The surface covered by this nanobody had a greasy middle and a charged rim. The target, a rhodanese-like domain-containing protein from Shewanella, offered a helix bearing isoleucine and methionine, with an exposed N-terminal stretch on one side and a cluster of basic and acidic side chains on the other.

The target sequence: MQTMPAVEVELASKAQCREWVCQKCQILDVRGEAEFAADHYPGALNIPLDRLADWARQQNCKAPLVLYCGKGIRAQMGINQLRDLGFTQLANGGSLAQLKETLG

The starting nanobody: QVQLVESGGGLVQAGGSLRLSCVVSGSTFSNTLFGWYRQAPGKQRELVAAIFSGDTTFYVDSVKGRFTISKDNAKKTVYLQMNSLKPEDTADYFCNLESEDDPDLDVWGQGTQVTVSS

In silico complex, binder last:
Amino acid sequence: MQTMPAVEVELASKAQCREWVCQKCQILDVRGEAEFAADHYPGALNIPLDRLADWARQQNCKAPLVLYCGKGIRAQMGINQLRDLGFTQLANGGSLAQLKETLG
Amino acid sequence: QVQLVESGGGLVQAGGSLRLSCVVSGSTFSNTLFGWYRQAPGKQRELVAAIFSGDTTFYVDSVKGRFTISKDNAKKTVYLQMNSLKPEDTADYFCNLESEDDPDLDVWGQGTQVTVSS
């Protein structure tokens, strides 16, 4: 069995993620519904990546958002889309496991 | 069973090009994240490029503008076009598939070696 690979995506610092969650930022799980149903971060909204842009058009683009997924890749794709829509406070929380490790 | 088979690696001089192929068998090609990864000797396997579902792509900074990920749904194949190759691109290249519909599905191919001579 191969070791877990390094995923070189731009992650927000652990301190920034903790600060934003304490400020009641929205945590978005951009994985599919089956992945979310199996396990997810408590209180996260499940907005699969293919629905994220439509969801975002109805939101305040100044609100802080933390996105996470399986490896951080889909989260970074989502962040790039949200930046194009004018969102300014975005953090990549990485995987569910990384987010749990960061926020406890 | 889902299986991934990479091909297209080889020896090439710096500045050259190669096209890697990853053929997917055993079914699912919708609601998937495909990634190309590479592993140089003594280093951890690292993401190079990914394509999600339709045509949403991601590239690490070191390959932007030089590498292109694409897929052909009819052939169930994912490609990595590598242009302007550098010696630091030398590695084993691996294809990975994840599915939104099956949280336990995380499949790797056996890899294909790319060697870029200076």

All structures and binding outcomes here were computed, and none was measured. Numbering runs sequentially along each chain, without an antibody scheme.

In the starting model, the binder's framework residues Tyr37, Gln44, Arg45, Leu47 and Trp108 held the target's N-terminal stretch. Its Leu33, Phe52 and Phe58 covered the patch around target Ile73 and Met77, while acidic residues in CDR3, the third binding loop, met target Lys71 and Arg74. A script made each variant from the baseline, meaning the best design so far.

The first variant put leucine in place of Ile51 and lysine in place of Asn96, which had only grazed target Met77 and Lys71, respectively. It ranked far worse, and no reliable complex emerged. A new positive charge near the target's lysine may have been repulsive, though the two mutations were not separated.

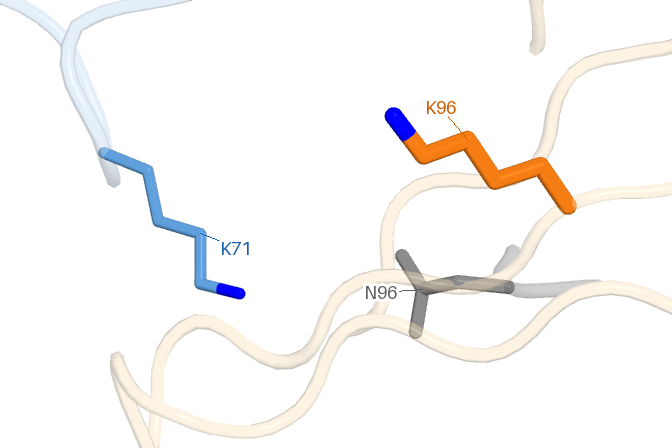
Lysine in place of Asn96 beside target Lys71, with the old side chain gray, the new one orange and the target blue. These views use one predicted model apiece and draw its polar contacts as dashes; only those that persist from model to model count as bonds in the text.

Next came alanine in place of Leu33, tyrosine in place of both Phe34 and Phe58, and serine in place of Thr56. Leu33 had rested on target Ile73, Thr56 on Met77, and Phe58 on Val9, Gln76 and Met77; Phe34 had no lasting contact. Computed binding went down sharply. The binder could not be placed with confidence, perhaps because smaller side chains left the hydrophobic patch poorly covered.

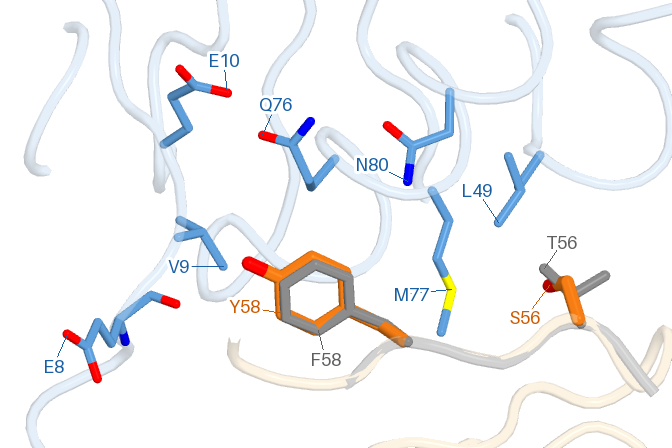
Tyrosine in place of Phe58 and serine in place of Thr56, overlaid on the baseline pose near target Val9, Gln76 and Met77.

Phenylalanine in place of Leu33, the neighbor of target Ile73, was paired with glutamate in place of Asp106, which had a salt bridge to target Lys71. The pair was computed to be strongly unfavorable and gave no dependable pose. Both mutations kept the general chemistry but added size, and a rigid ring might have crowded the target helix.

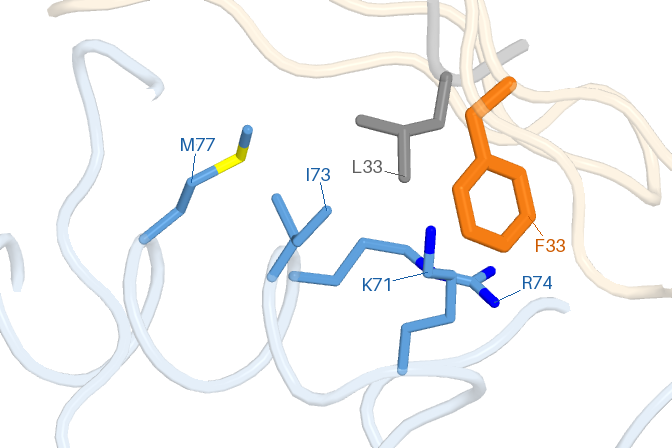
Phenylalanine in place of Leu33, with target Lys71, Ile73, Arg74 and Met77.

Another variant carried aspartate in place of both Phe52 and Glu98, serine in place of Gly54 and glutamate in place of Asp101. Phe52 had lain against target Leu49, Arg74 and Met77, and Glu98 had paired with target Lys71 and Arg74. Asp101 only brushed target Ala34, and Gly54 had no steady partner. This was expected to reduce affinity greatly. With the binding mode unresolved, one plausible cause was the exchange of a well-packed ring for a small charged group.

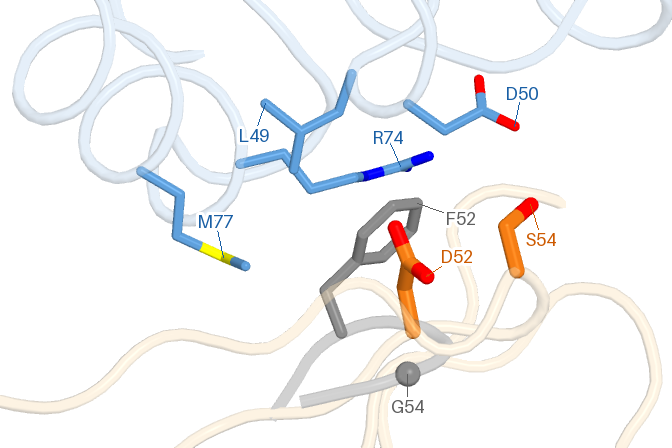
Aspartate in place of Phe52 and serine in place of Gly54, near target Leu49, Asp50, Arg74 and Met77.

Tyrosine then went in place of Ile51, Glu100 and Pro103, with glutamine in place of Asp106. Ile51 had skimmed target Met77, Glu100 had bonded to target Gly32 and Arg74, Pro103 had leaned on target Glu35, and Asp106 had paired with target Lys71. The variant ranked worse. Tyr100 lay against target Glu35 and Arg74, Tyr51 stayed marginal, Tyr103 found no stable contact, and Gln106 hydrogen-bonded to target Lys71. The salt bridges at 100 and 106 were gone, as was binder Glu98's to target Arg74, which probably contributed.

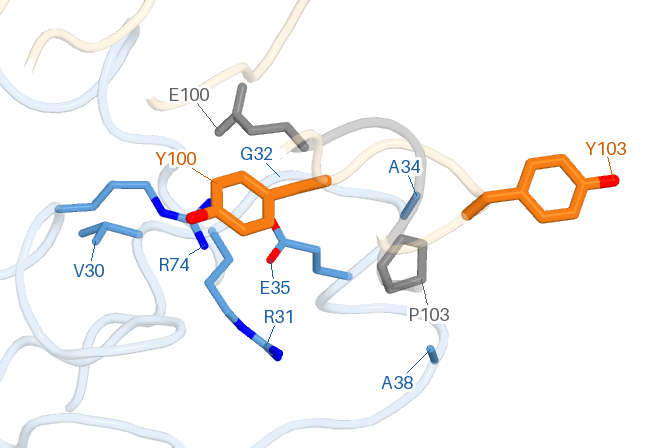
Tyrosine in place of Glu100 and Pro103, near target Gly32, Glu35 and Arg74.

Arginine in place of Leu33 came with aspartate in place of Ser99. The leucine had touched target Ile73, and the serine had hardly reached target Glu35. Computed binding fell steeply, leaving no trustworthy model. A charge on the greasy patch, or an acid beside another acid, could each have been costly.

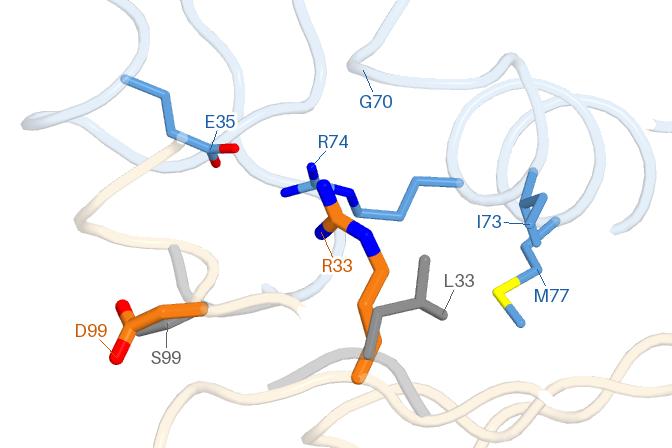
Arginine in place of Leu33 and aspartate in place of Ser99, overlaid on the baseline pose near target Glu35 and Ile73.

The next variant had leucine in place of Phe58, which had covered target Val9, Gln76 and Met77, and isoleucine in place of Pro103, beside target Glu35. Its rank was essentially unchanged, and it was not kept. Leu58 met target Ile73, Gln76 and Met77, and Ile103 met target Ala34 and Glu35, but framework hydrogen bonds to target Met4 and Ala6 disappeared. Gains and losses may have cancelled.

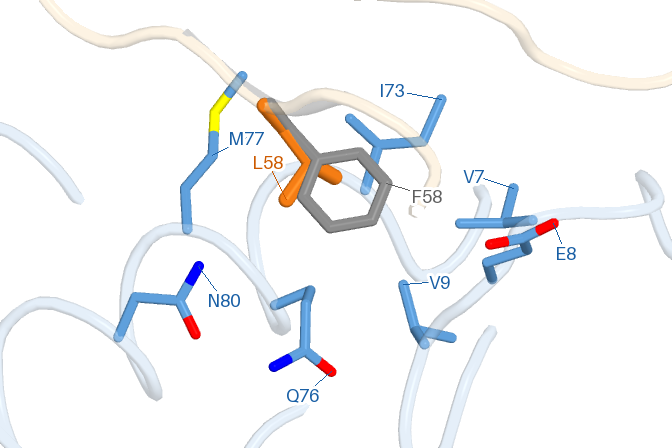
Leucine in place of Phe58, with target Val9, Ile73, Gln76 and Met77.

Isoleucine in place of Leu33, against target Ile73, was combined with aspartate in place of Ser99, at the fringe of target Glu35. This ranked far worse and yielded no credible pose. Either position 33 was sensitive even to side-chain branching, or the aspartate, shared with an earlier variant, was itself harmful.

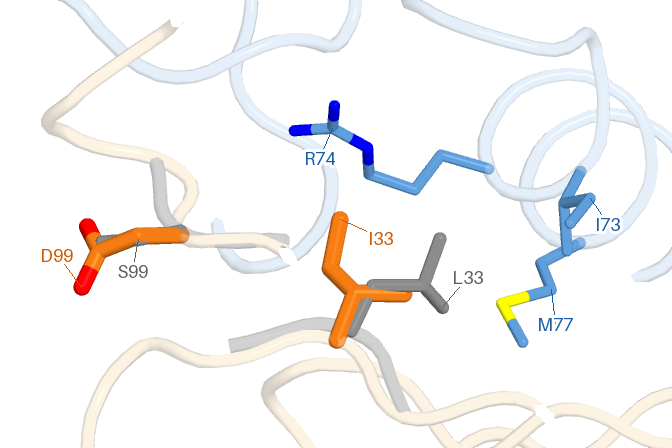
Isoleucine in place of Leu33 and aspartate in place of Ser99, overlaid on the baseline pose with target Ile73, Arg74 and Met77.

Methionine in place of Ser99 and threonine in place of Pro103 altered a faint contact and a closer one with target Glu35. The result was computed to be unfavorable. Both new residues touched Glu35 much as before, but binder Glu98 lost its salt bridge to target Lys71, suggesting an indirect cost through the shape of the loop.

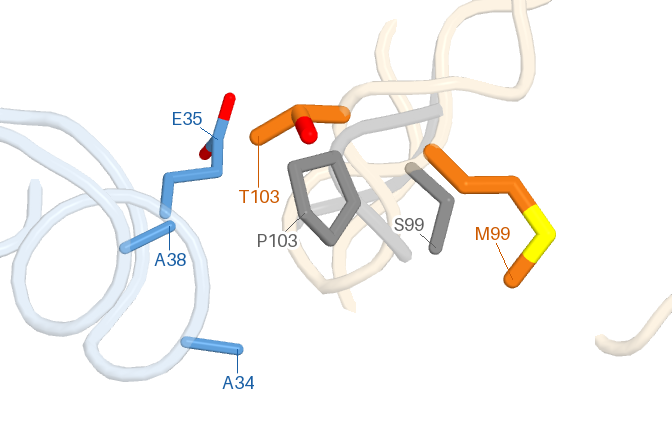
Threonine in place of Pro103 and methionine in place of Ser99, near target Ala34, Glu35 and Ala38.

Histidine in place of Phe58 was tried alone, where the ring had contacted target Val9, Gln76 and Met77. Computed binding went up, and this became the baseline. His58 stayed against target Met77 and hydrogen-bonded to the backbone of target Glu8. Binder Val60 and Asp61 also engaged Glu8, despite the aspartate's like charge. Histidine offers a flat ring with polar nitrogens, which likely suited this border between a greasy helix and exposed backbone.

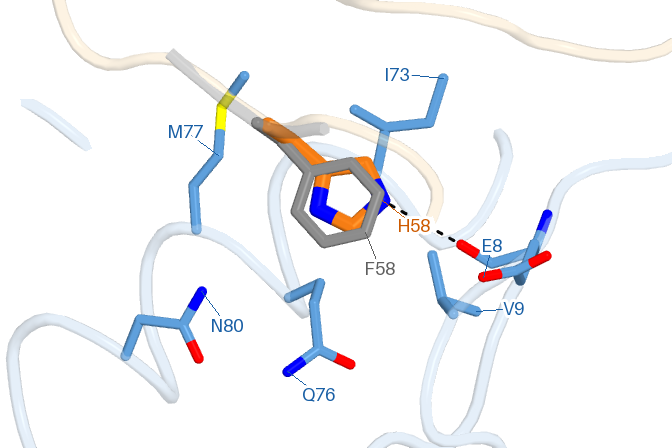
Histidine in place of Phe58, with target Glu8, Val9 and Met77.

Onto that baseline went methionine in place of Asn31, threonine in place of Ile51, and tyrosine in place of both Glu100 and Asp101. Glu100 had held the target's Gly32 backbone and Arg74; the others had just grazed target Asp50, Met77 and Ala34, respectively. The set was expected to reduce affinity. Met31 settled against target Asp50 and Tyr100 against target Gly32 and Pro48, while the rest remained peripheral. The added packing apparently did not repay the lost polar bonds.

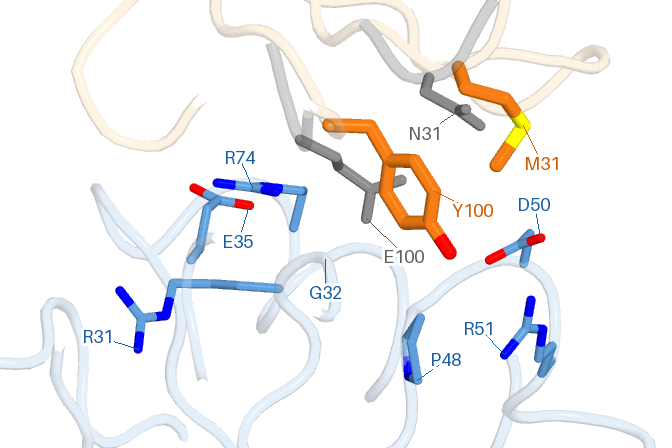
Tyrosine in place of Glu100 and methionine in place of Asn31, near target Gly32, Pro48, Asp50 and Arg74.

Leucine in place of His58 accompanied asparagine in place of Glu100. The histidine had engaged target Glu8 and Met77, and the glutamate target Gly32 and Arg74. The variant ranked worse. Leu58 contacted target Val9, Gln76 and Met77 without bonding to Glu8, and Asn100 offered target Arg74 a hydrogen bond instead of a salt bridge. Binder Tyr37 and Gln44 also lost contacts with the target's N-terminal stretch, so a looser hold there may have mattered.

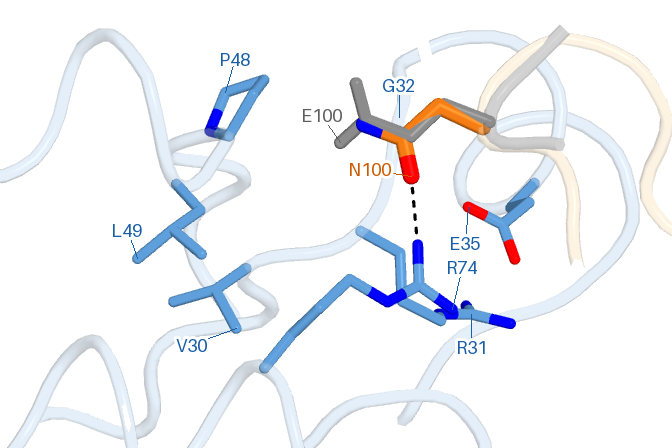
Asparagine in place of Glu100, near target Gly32, Glu35 and Arg74.

A single mutation put tryptophan in place of Pro103, which in this baseline rested on target Glu35 and Ala38. Computed binding went down. The tryptophan reached only those same residues, while binder Glu98 lost its packing against target Lys71. The bulky ring may have disturbed the loop without finding a new partner.

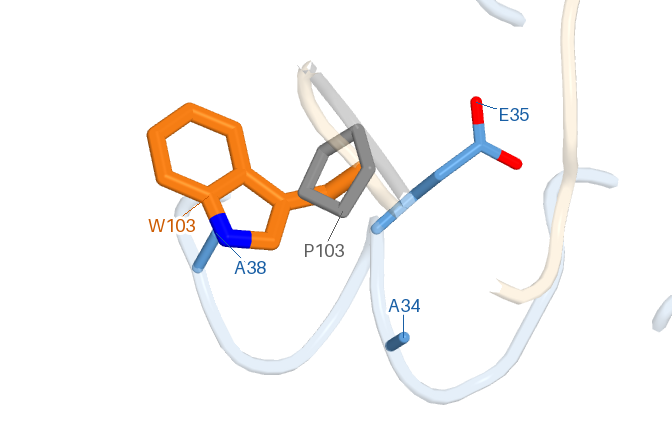
Tryptophan in place of Pro103, beside target Ala34, Glu35 and Ala38.

Then came aspartate in place of Ile51, arginine in place of both Phe52 and Glu100, and leucine in place of Asp106. Ile51 had scarcely met target Met77, Phe52 had covered target Leu49, Arg74 and Met77, and the two acids had paired with target Arg74 and Lys71. The combination was computed to be highly unfavorable, with no convincing complex. Removing acids and adding arginines probably set the binder against the target's positive charges.

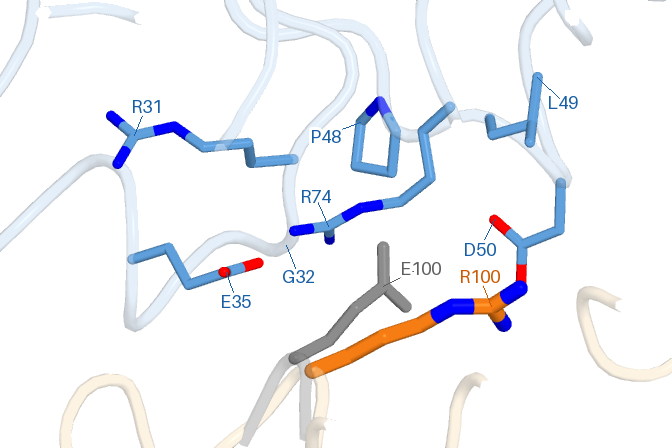
Arginine in place of Glu100, overlaid on the baseline pose near target Gly32, Glu35 and Arg74.

Histidine in place of Ser99, at the edge of target Glu35, was joined by tryptophan in place of Glu100, the partner of target Gly32 and Arg74. This ranked worse. His99 made no consistent contact, while Trp100 spread over target Arg31, Gly32, Glu35, Pro48 and Asp50. Even broad coverage seemed a poor substitute for a polar bond to Arg74.

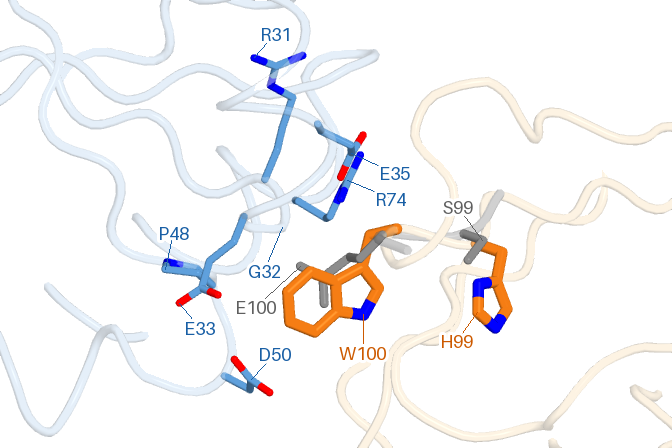
Tryptophan in place of Glu100 and histidine in place of Ser99, near target Gly32, Glu35, Pro48 and Arg74.

Another pairing put leucine in place of Thr56, which had touched target Met77, and glutamate in place of Asp106, the partner of target Lys71. It was expected to enhance affinity, and both mutations joined His58 in the baseline. Leu56 lay against target Leu49, and Glu106 kept the salt bridge. Binder Tyr37 gained a hydrogen bond to target Lys71, His58 reached target Val9 and Ile73, and Glu98 no longer sat close to the like charge of target Glu35. Either mutation could have improved the fit. That Glu106 was acceptable here also cast suspicion on Phe33 in their earlier pairing.

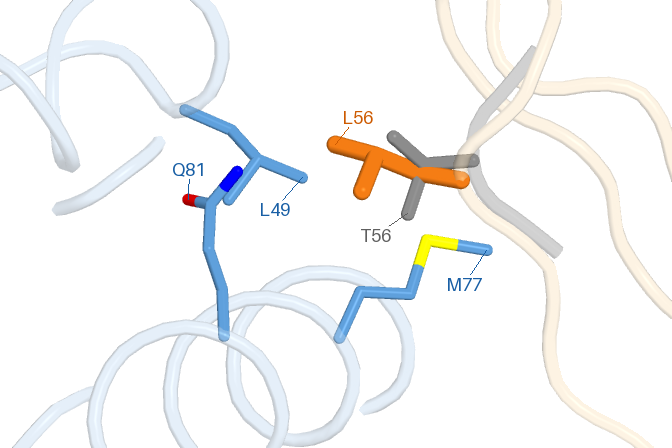
Leucine in place of Thr56, with target Leu49, Met77 and Gln81.

The following variant had glutamine in place of Leu33, arginine in place of Phe52, asparagine in place of Glu100 and threonine in place of Glu106. Between them, Leu33 and Phe52 had covered target Leu49, Ile73, Arg74 and Met77, while the acids had bridged to target Arg74 and Lys71. Computed binding dropped a long way, and the pose became uncertain. Stripping hydrophobic contacts and charge pairs together was presumably too much.

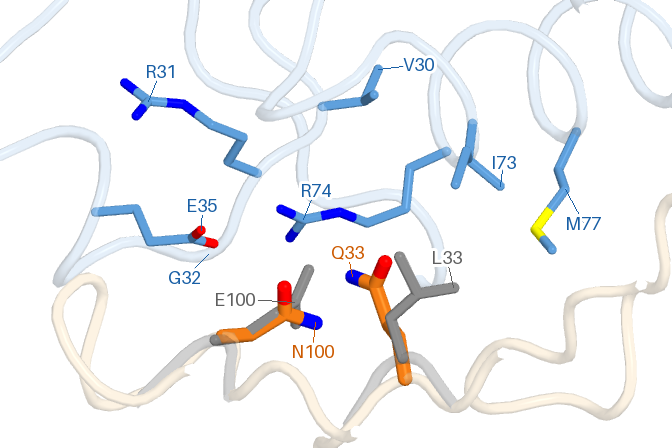
Asparagine in place of Glu100 and glutamine in place of Leu33, overlaid on the baseline pose near target Gly32, Ile73 and Arg74.

Arginine in place of Asn31 came with glutamate in place of Leu56, aspartate in place of Glu98 and serine in place of Glu100. On the target, Asn31 had brushed Asp50, Leu56 had touched Leu49, Glu98 had paired with Lys71 and Arg74, and Glu100 had bonded to Gly32 and Arg74. The variant ranked better and became the baseline. Binder Arg31 formed salt bridges with target Glu33 and Asp50, and Glu56 lay on target Met77 and hydrogen-bonded to Gln81. Asp98 kept the bridge to target Lys71, while Ser100 hydrogen-bonded to target Arg74. The new charge pairs may have outweighed the salt bridges lost at Arg74, although none of these mutations was tested alone.

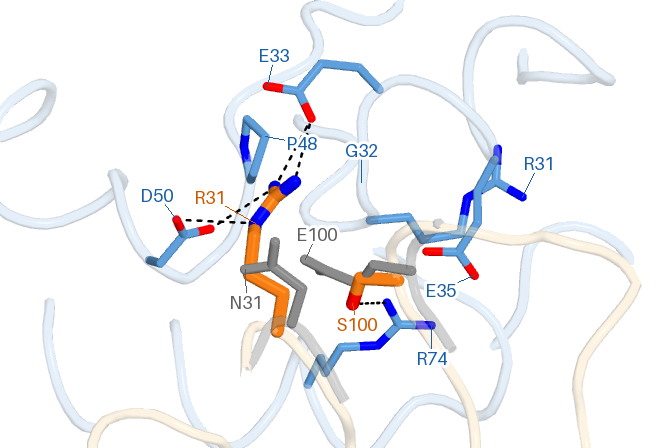
Serine in place of Glu100 and arginine in place of Asn31, near target Glu33, Asp50 and Arg74.

That design was the best overall, ranking far better than the start, with a confidently predicted interface. It carried Arg31, Glu56, His58, Asp98, Ser100 and Glu106.

Its sequence: QVQLVESGGGLVQAGGSLRLSCVVSGSTFSRTLFGWYRQAPGKQRELVAAIFSGDETHYVDSVKGRFTISKDNAKKTVYLQMNSLKPEDTADYFCNLDSSDDPDLEVWGQGTQVTVSS

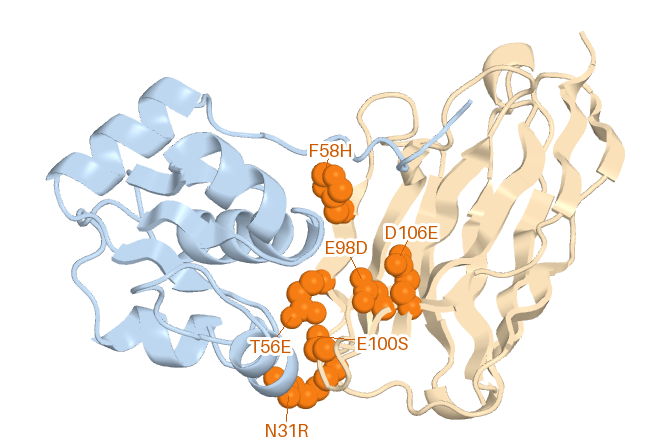
The final complex, with the target pale blue, the binder pale orange and the side chains that differ from the start as orange spheres.

The predictions favored a binder with a hydrophobic center, Leu33 and Phe52, over target Leu49, Ile73, Arg74 and Met77. Every variant that altered either ranked far worse, though always with other mutations present. The unchanged framework held the target's N-terminal stretch, helped by a hydrogen-bonding ring at binder position 58, the only gain traced to a single mutation. Position 56 accepted both greasy and polar side chains.

Around the rim, the predictions favored matched polar partners: a positive residue at binder position 31 for target Glu33 and Asp50, acids at 98 and 106 for target Lys71, and glutamate or, in the final combination, serine at 100 for target Arg74. They argued against charges in the hydrophobic center, large aromatics at 100 or 103 and, less certainly, replacing Ser99 or Ile51.